# Editing an antibody Fv against a bacterial heavy-metal-associated domain

The target is a bacterial heavy-metal-associated domain-containing protein.

Target sequence: METTQLKITGMSCDVCVQHVTKALQNVPGVQQVQVNLQAGTATVQHEGAQPQAMTEAVDEEGYEAQVT

Starting Fv, numbered sequentially along each chain: VH: EVQLVESGGGLVQPGGSLRLSCAASGFTLSGKKMNWVRQAPGKGLEWVGEIKNEYKGGTTHYAESVKGRFTISRDDSKNSLYLQMNSLKTEDTAVYYCARIAVYRGKTEDSPGGGDPWGQGTTVTVSS VL: DIVMTQTPLSLSVTPGQPASISCKSSQSLLELDGKNDLNWVLQKPGQSPQRLIYEASNRLSGVPDRFSGSGSGTDFTLKISRVEAEDVGVYYCMQQLELITFGQGTKLEIK

Predicted starting complex, target first:
Amino acid sequence: METTQLKITGMSCDVCVQHVTKALQNVPGVQQVQVNLQAGTATVQHEGAQPQAMTEAVDEEGYEAQVT
Amino acid sequence: EVQLVESGGGLVQPGGSLRLSCAASGFTLSGKKMNWVRQAPGKGLEWVGEIKNEYKGGTTHYAESVKGRFTISRDDSKNSLYLQMNSLKTEDTAVYYCARIAVYRGKTEDSPGGGDPWGQGTTVTVSS
Amino acid sequence: DIVMTQTPLSLSVTPGQPASISCKSSQSLLELDGKNDLNWVLQKPGQSPQRLIYEASNRLSGVPDRFSGSGSGTDFTLKISRVEAEDVGVYYCMQQLELITFGQGTKLEIK
């Protein structure tokens, strides 16, 4: 079980949090996702998920993500 | 250099089939939602359909005018997008473009996922 | 389906003069976050389309500042403050709220 931290740019409301959470939950190997709107971060617990797959999933929803 | 190049256009009779290809270079197609857009002679742009990235199961959506006849697929190992067109009609005559049309909800064009490459188009003519 | 209606469909402008193109959507394009999923696309003669404006008013990189977008909800406008010869082509509004729909296009010509 691994943990990846992401910085998410562009989240401004609870709808944004829902989009980002759903996008990350669908990445293969992801187990749990916690998104903090105020901090602009996501914590992803996963088994062998690729960091690039996480950032690309967030990108496709219209936001920017970087591994921290 | 980011590029999309369509190929496979040609002349086909009504009721026929044709498969278009779109080769991406300068960026990785994997992880990206892709679109097909067409333009009939002397007419405006018409969205044909989309294929979502592999993390969304490669889900496709189509314009009503082509639903059931056209199929979008991708081969990320070849960095390529395809449009299979069956039961072609004269109304399907157009230039077909592949395009990445980004969604901007909070990111900008300067973000790593920004930018809108379009191909040059490939011409499909459906005629008796 | 969201229908996009452009006016005028053709526009002939003297160089250096302004131009204005209207786009109306059959449904509001305003999202809960206060942003509009409305884009403007230009297709120059013999070229592939290129996006000029996203979120109703934001210019993409390399788009001259004589282009400006405005509007919200169902009514949107693209303005060119001083038309130049390189601006000729067909302008489309494009919604991204539900899939993608284009307006009919507005052909801009130099008089």

Every structure and change in binding described here is computed, not measured.

## Trial 1

The edits are VH V103L + VH G113S + VL L32S. In CDR-H3, V103 rests on target G62 and the G113 backbone hydrogen-bonds to target D59; in CDR-L1, L32 meets target V15. The combination seems to leave predicted affinity intact, so the starting design remains the reference, the best so far.

VH L103 also reaches target E61, VH S113 hydrogen-bonds to target D59 and E64, and VH R100 gains a salt bridge to D59. VL S32 only grazes V15, so gains and losses may cancel.

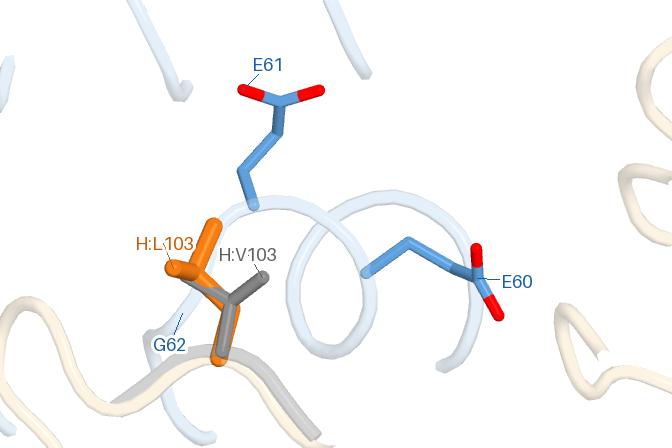
VH V103L, with the old side chain gray, the new one orange, and target E60, E61 and G62 blue. These views use one predicted model apiece and draw its polar contacts as dashes; the text goes by what most predictions agree on, which may be fewer bonds.

## Trial 2

VH G31R + G106A + K107H alters a CDR-H1 glycine that skims target E56 and E60, and two residues whose backbones hydrogen-bond to target G62. K107 also forms a salt bridge with target D59. Through these edits, predicted affinity falls sharply.

No reliable binding arrangement emerges. Mostly neutral histidine probably replaces lysine poorly, and the loop may need glycine's flexibility.

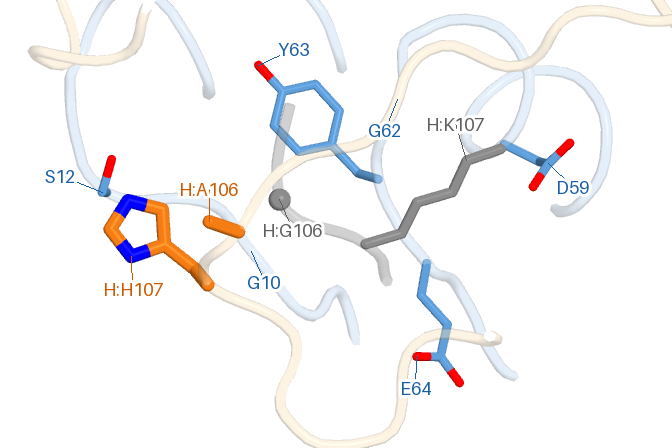
VH K107H + G106A, overlaid on the reference pose near target D59, G62 and Y63.

## Trial 3

VH R105Y + K107E + S111G changes that lysine, a serine hydrogen-bonded to target E64, and an arginine. R105 pairs with target E61 and lies against H19, G62 and Y63. As a variant of the reference, this is predicted to be a far weaker binder.

Its placement is uncertain. Removing two positive charges and adding a negative one likely suits this acidic surface badly.

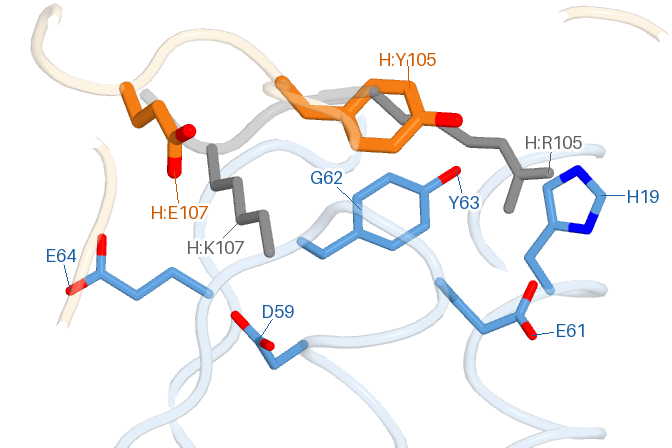
VH R105Y + K107E, overlaid on the reference pose near target H19, D59 and E61.

## Trial 4

In VH S30R + Y55I + R105V, the original serine grazes target E56, the CDR-H2 tyrosine rests on target A53, and the arginine pairs with target E61. With these edits, the binder is expected to bind much less avidly.

No dependable complex results. Valine lacks arginine's reach and charge, a plausible cause, though losing the tyrosine may also matter.

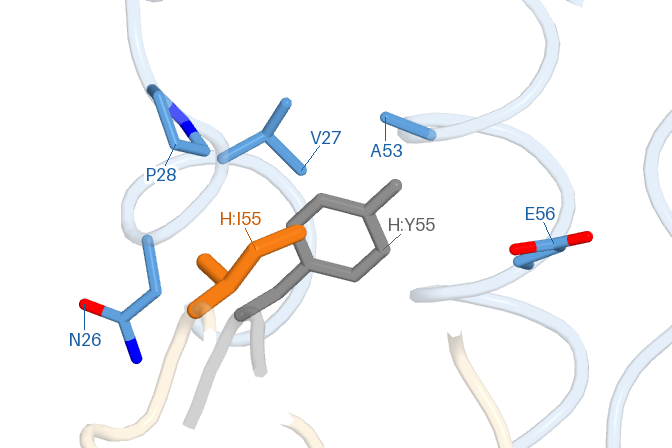
VH Y55I, overlaid on the reference pose near target A53 and E56.

## Trial 5

VH G106V + K107L + G113A replaces CDR-H3 residues that hydrogen-bond to target G62 and D59. When binding is modelled, the result is a large loss relative to the reference.

The new contacts cannot be assigned. Leucine cannot keep the lysine's salt bridge, and branched valine may distort the loop.

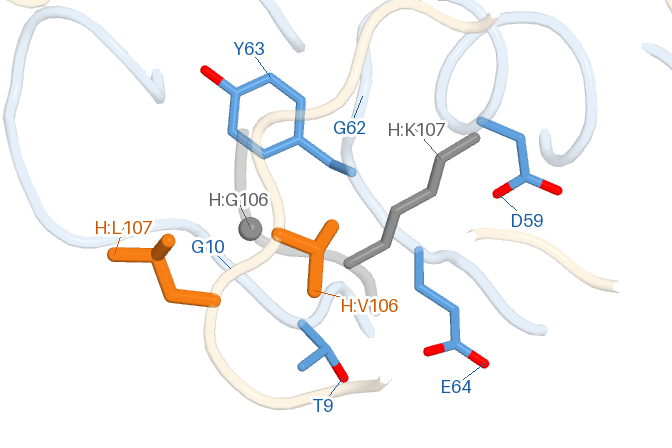
VH G106V + K107L beside target D59, G62 and Y63.

## Trial 6

VH R105N + VH G113K + VL D33S changes the partners of target E61 and D59, plus an aspartate brushing target C13. The set seems to diminish predicted affinity greatly.

The Fv finds no convincing position. A new lysine elsewhere in the loop apparently cannot stand in for the arginine.

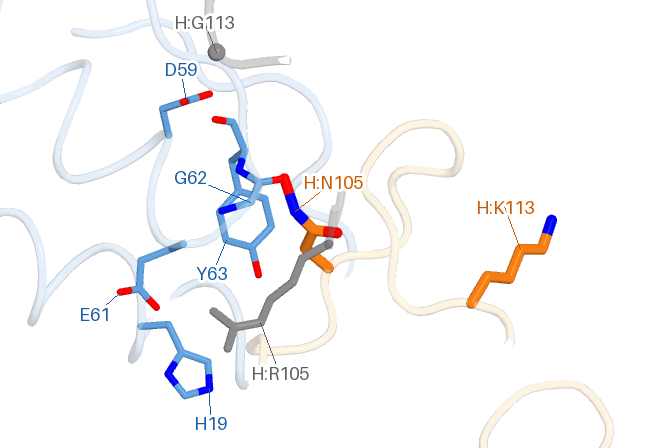
VH R105N + G113K beside target H19, D59 and E61.

## Trial 7

VH V103H + R105F + G113R replaces residues contacting target G62, E61 and D59, respectively. So modified, the binder's computed affinity drops steeply.

The geometry is unresolved. Phenylalanine offers bulk without a salt bridge, and arginine may crowd the space around the former glycine.

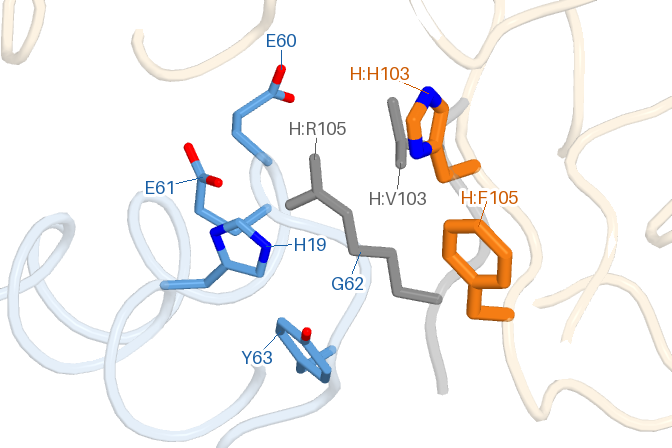
VH R105F + V103H, overlaid on the reference pose near target H19, E61 and G62.

## Trial 8

VH Y104N + VL D33H alters residues that only skim target G62 and C13, respectively. This variant is a much weaker predicted binder than the reference.

No trustworthy pose appears, and the old contacts do not explain the loss. Perhaps the tyrosine supports the shape of CDR-H3.

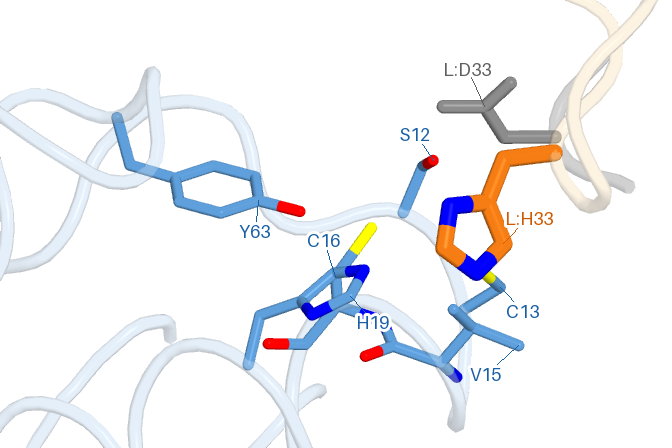
VL D33H, overlaid on the reference pose near target C13, V15 and C16.

## Trial 9

VH S30R + V103L revisits the serine near target E56 and the valine on target G62. With this pair, the prediction is that the binder may well bind as before, and the reference stays.

VH R30 still hardly reaches E56. VH L103 adds contact with target E61 and VH R100 pairs with target D59, without evident benefit.

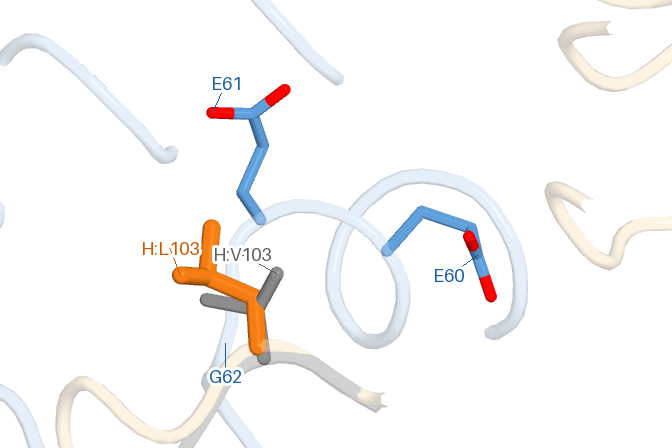
VH V103L beside target E60, E61 and G62.

## Trial 10

VH Y55R + Y104F + G106D changes the tyrosine on target A53, the tyrosine skimming target G62, and the glycine bonded to G62. Modelled binding shows a heavy loss against the reference.

No clear arrangement is found. Aspartate may both restrict the loop and repel the target's nearby acids, although no edit is isolated.

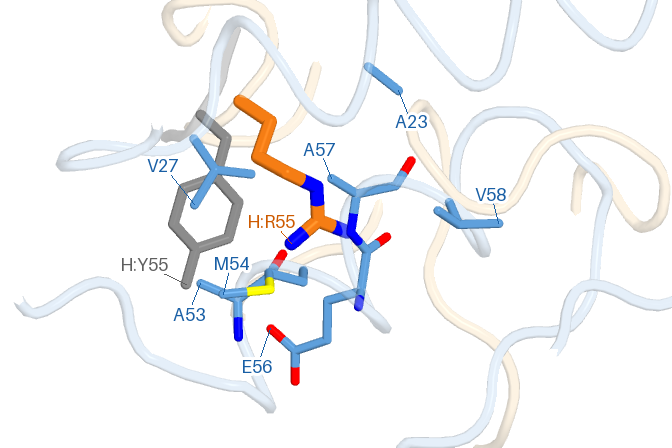
VH Y55R, overlaid on the reference pose near target A53, E56 and A57.

## Trial 11

VH G31A + V103L enlarges the glycine grazing target E56 and E60 and the valine on target G62. The pair seems to enhance predicted affinity greatly, and both edits enter the reference.

VH A31 sits against target E56, and VH L103 spans E61 and G62. VH Y55 gains a hydrogen bond to target Q52 and VL D33 meets target V15, while VH K33 loses its backbone bond to target E60. Since V103L brings no net gain in trials 1 and 9, alanine probably matters, alone or with leucine, perhaps by settling CDR-H1 against the target helix.

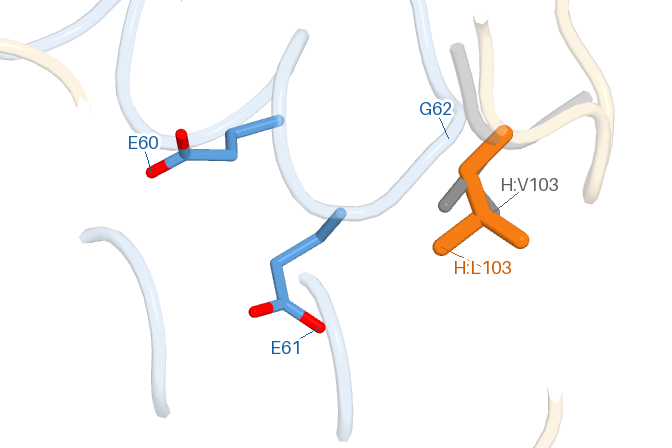
VH V103L with target E60, E61 and G62.

## Trial 12

VH K52L + VL L32S + VL D33H replaces a CDR-H2 lysine brushing target E60 and two residues lying on target V15. Through these edits, predicted affinity rises, and all three carry forward into the reference.

VL H33 contacts target V15 and Q18, whereas VH L52 and VL S32 make no lasting contact. VH A31 loosens from target E56, and VH K33 and N53 lose contacts with target E60. The histidine ring may cover its helical patch better than aspartate, though trial 8 shows that D33H does not guarantee a gain.

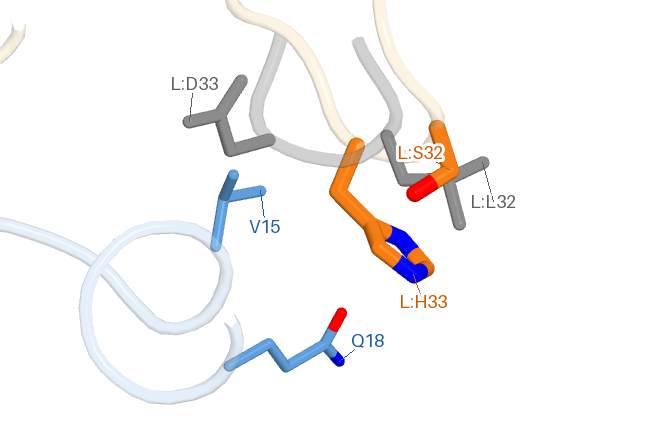
VL D33H + L32S near target V15 and Q18, with the old binder overlaid on the new pose.

## Trial 13

VH S111D + VH P112N + VL E31R changes two residues resting on target E64 and a glutamate hydrogen-bonded to target H19. As a variant of the reference, it is a far weaker predicted binder.

The pose shifts. VH D111 puts negative charge beside E64, a likely penalty, VH N112 disengages, and VL R31 meets target V15 instead. Despite regained contacts with target E60, VH K32 loses salt bridges to target E56 and D59.

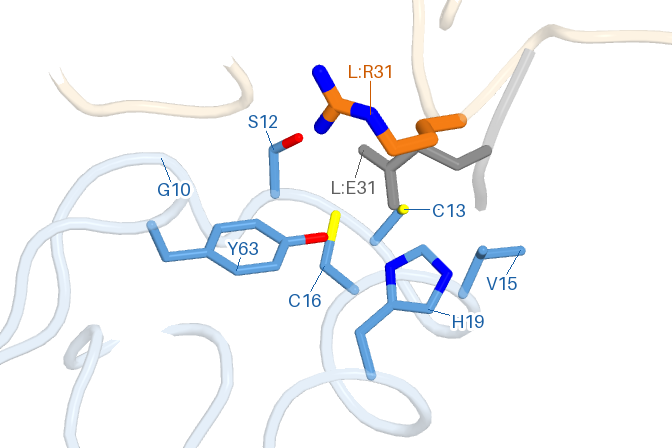
VL E31R near target V15 and H19, with the old binder overlaid on the new pose.

## Trial 14

VH R105M + G113N replaces the arginine paired with target E61 and a glycine now only grazing target D59. With these edits, the binder is expected to bind far less avidly.

Its position cannot be established. Methionine is long but uncharged, suggesting that length alone is insufficient, though asparagine may contribute.

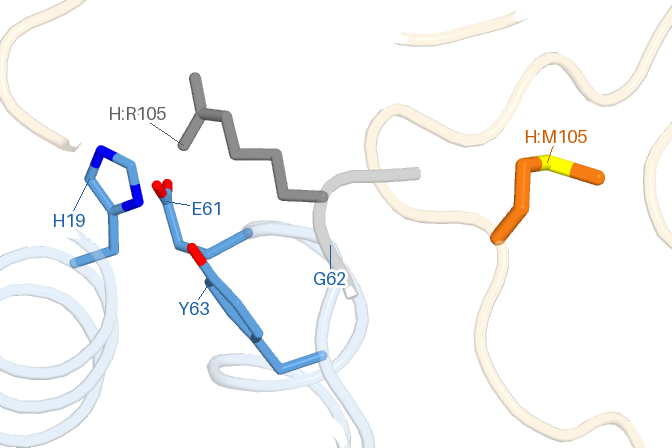
VH R105M, overlaid on the reference pose near target H19, E61 and Y63.

## Trial 15

VH A31G + VH Y104L + VL H33D includes two reversions. The alanine skims target Q52 and E56, the tyrosine skims G62, and the histidine covers V15 and Q18. Computed binding shows a large loss relative to the reference.

VH G31 and L104 make only glancing contact, and VL D33 keeps V15 but not Q18. VH K32 loses its salt bridges and VH E54 approaches like-charged target E56. These costs apparently outweigh new bridges from VH K56 and R100 to target E61 and E60.

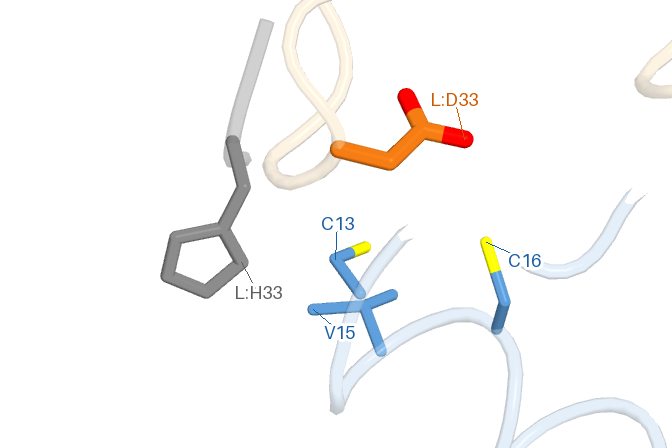
VL H33D near target C13, V15 and C16, with the old binder overlaid on the new pose.

## Trial 16

VH R105H + VH K107P + VL H33S replaces the charged partners of target E61 and D59 and the ring on target V15 and Q18. Together they seem to reduce predicted affinity severely.

No credible complex emerges. Both salt bridges are probably lost, and proline, lacking an amide hydrogen, may disrupt backbone pairing with target G62.

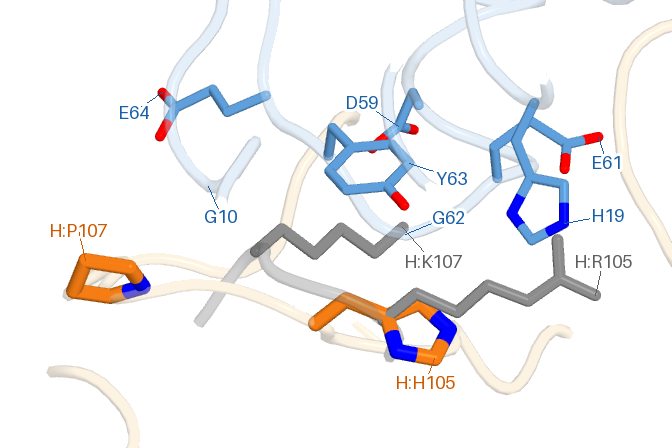
VH R105H + K107P beside target D59, E61 and G62.

## Trial 17

VH L103R + G114R changes the leucine on target E61 and G62 and a glycine without persistent target contact. So modified, the binder's predicted affinity falls steeply.

VH R103 touches the same residues without forming a salt bridge, VH R114 stays unengaged, and VH S111 leaves target E64. These small differences hardly explain the loss; loop strain is possible.

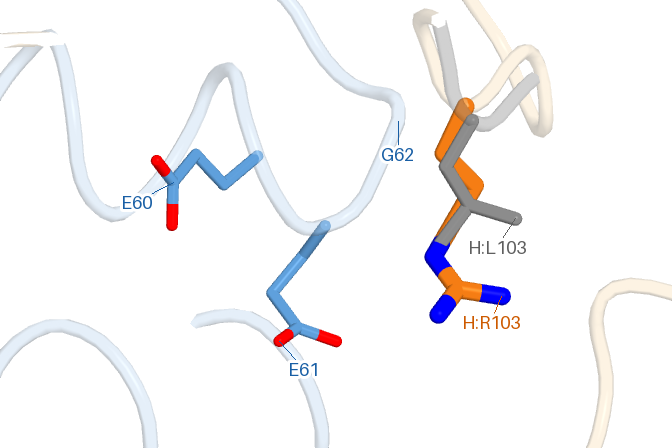
VH L103R beside target E60, E61 and G62.

## The resulting design

The overall best comes from trial 12 and carries VH G31A + K52L + V103L and VL L32S + D33H. It is predicted to bind far better than the start, with moderate confidence in its interface.

Final sequence: VH: EVQLVESGGGLVQPGGSLRLSCAASGFTLSAKKMNWVRQAPGKGLEWVGEILNEYKGGTTHYAESVKGRFTISRDDSKNSLYLQMNSLKTEDTAVYYCARIALYRGKTEDSPGGGDPWGQGTTVTVSS VL: DIVMTQTPLSLSVTPGQPASISCKSSQSLLESHGKNDLNWVLQKPGQSPQRLIYEASNRLSGVPDRFSGSGSGTDFTLKISRVEAEDVGVYYCMQQLELITFGQGTKLEIK

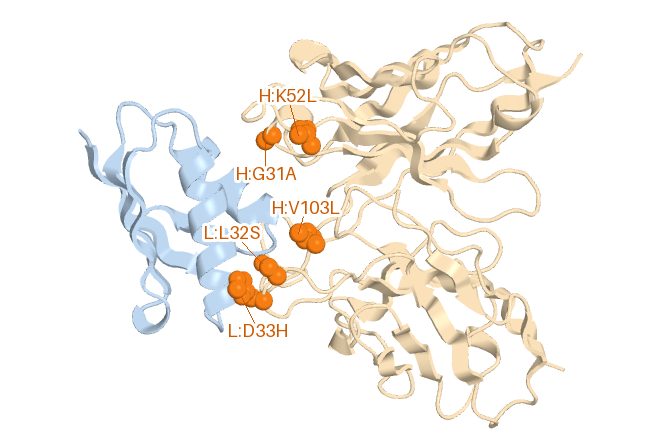
The final complex, with the target pale blue, the binder pale orange, and side chains that differ from the start as orange spheres.

## What this target wants

The predictions favor a CDR-H3 whose backbone pairs with target G62, with VH R105 and K107 supplying long, positive side chains to target E61 and D59. They favor keeping VH Y104 and G106 too: every variant changing any of these four fares much worse, although always alongside other edits.

Around that core, they favor VH L103 on target E61 and G62, VH S111 and P112 on target E64, and small VH A31 beside positive K32, which pairs with target E56 and D59. Aromatic VH Y55 covers target Q52, A53 and E56, VL E31 hydrogen-bonds to target H19, and the VL H33 ring covers target V15 and Q18.

They disfavor acidic side chains facing the target's acids, and bulky replacements for CDR-H3 glycines. Simply adding positive charge brings no predicted benefit in these variants; it seems to need precise placement.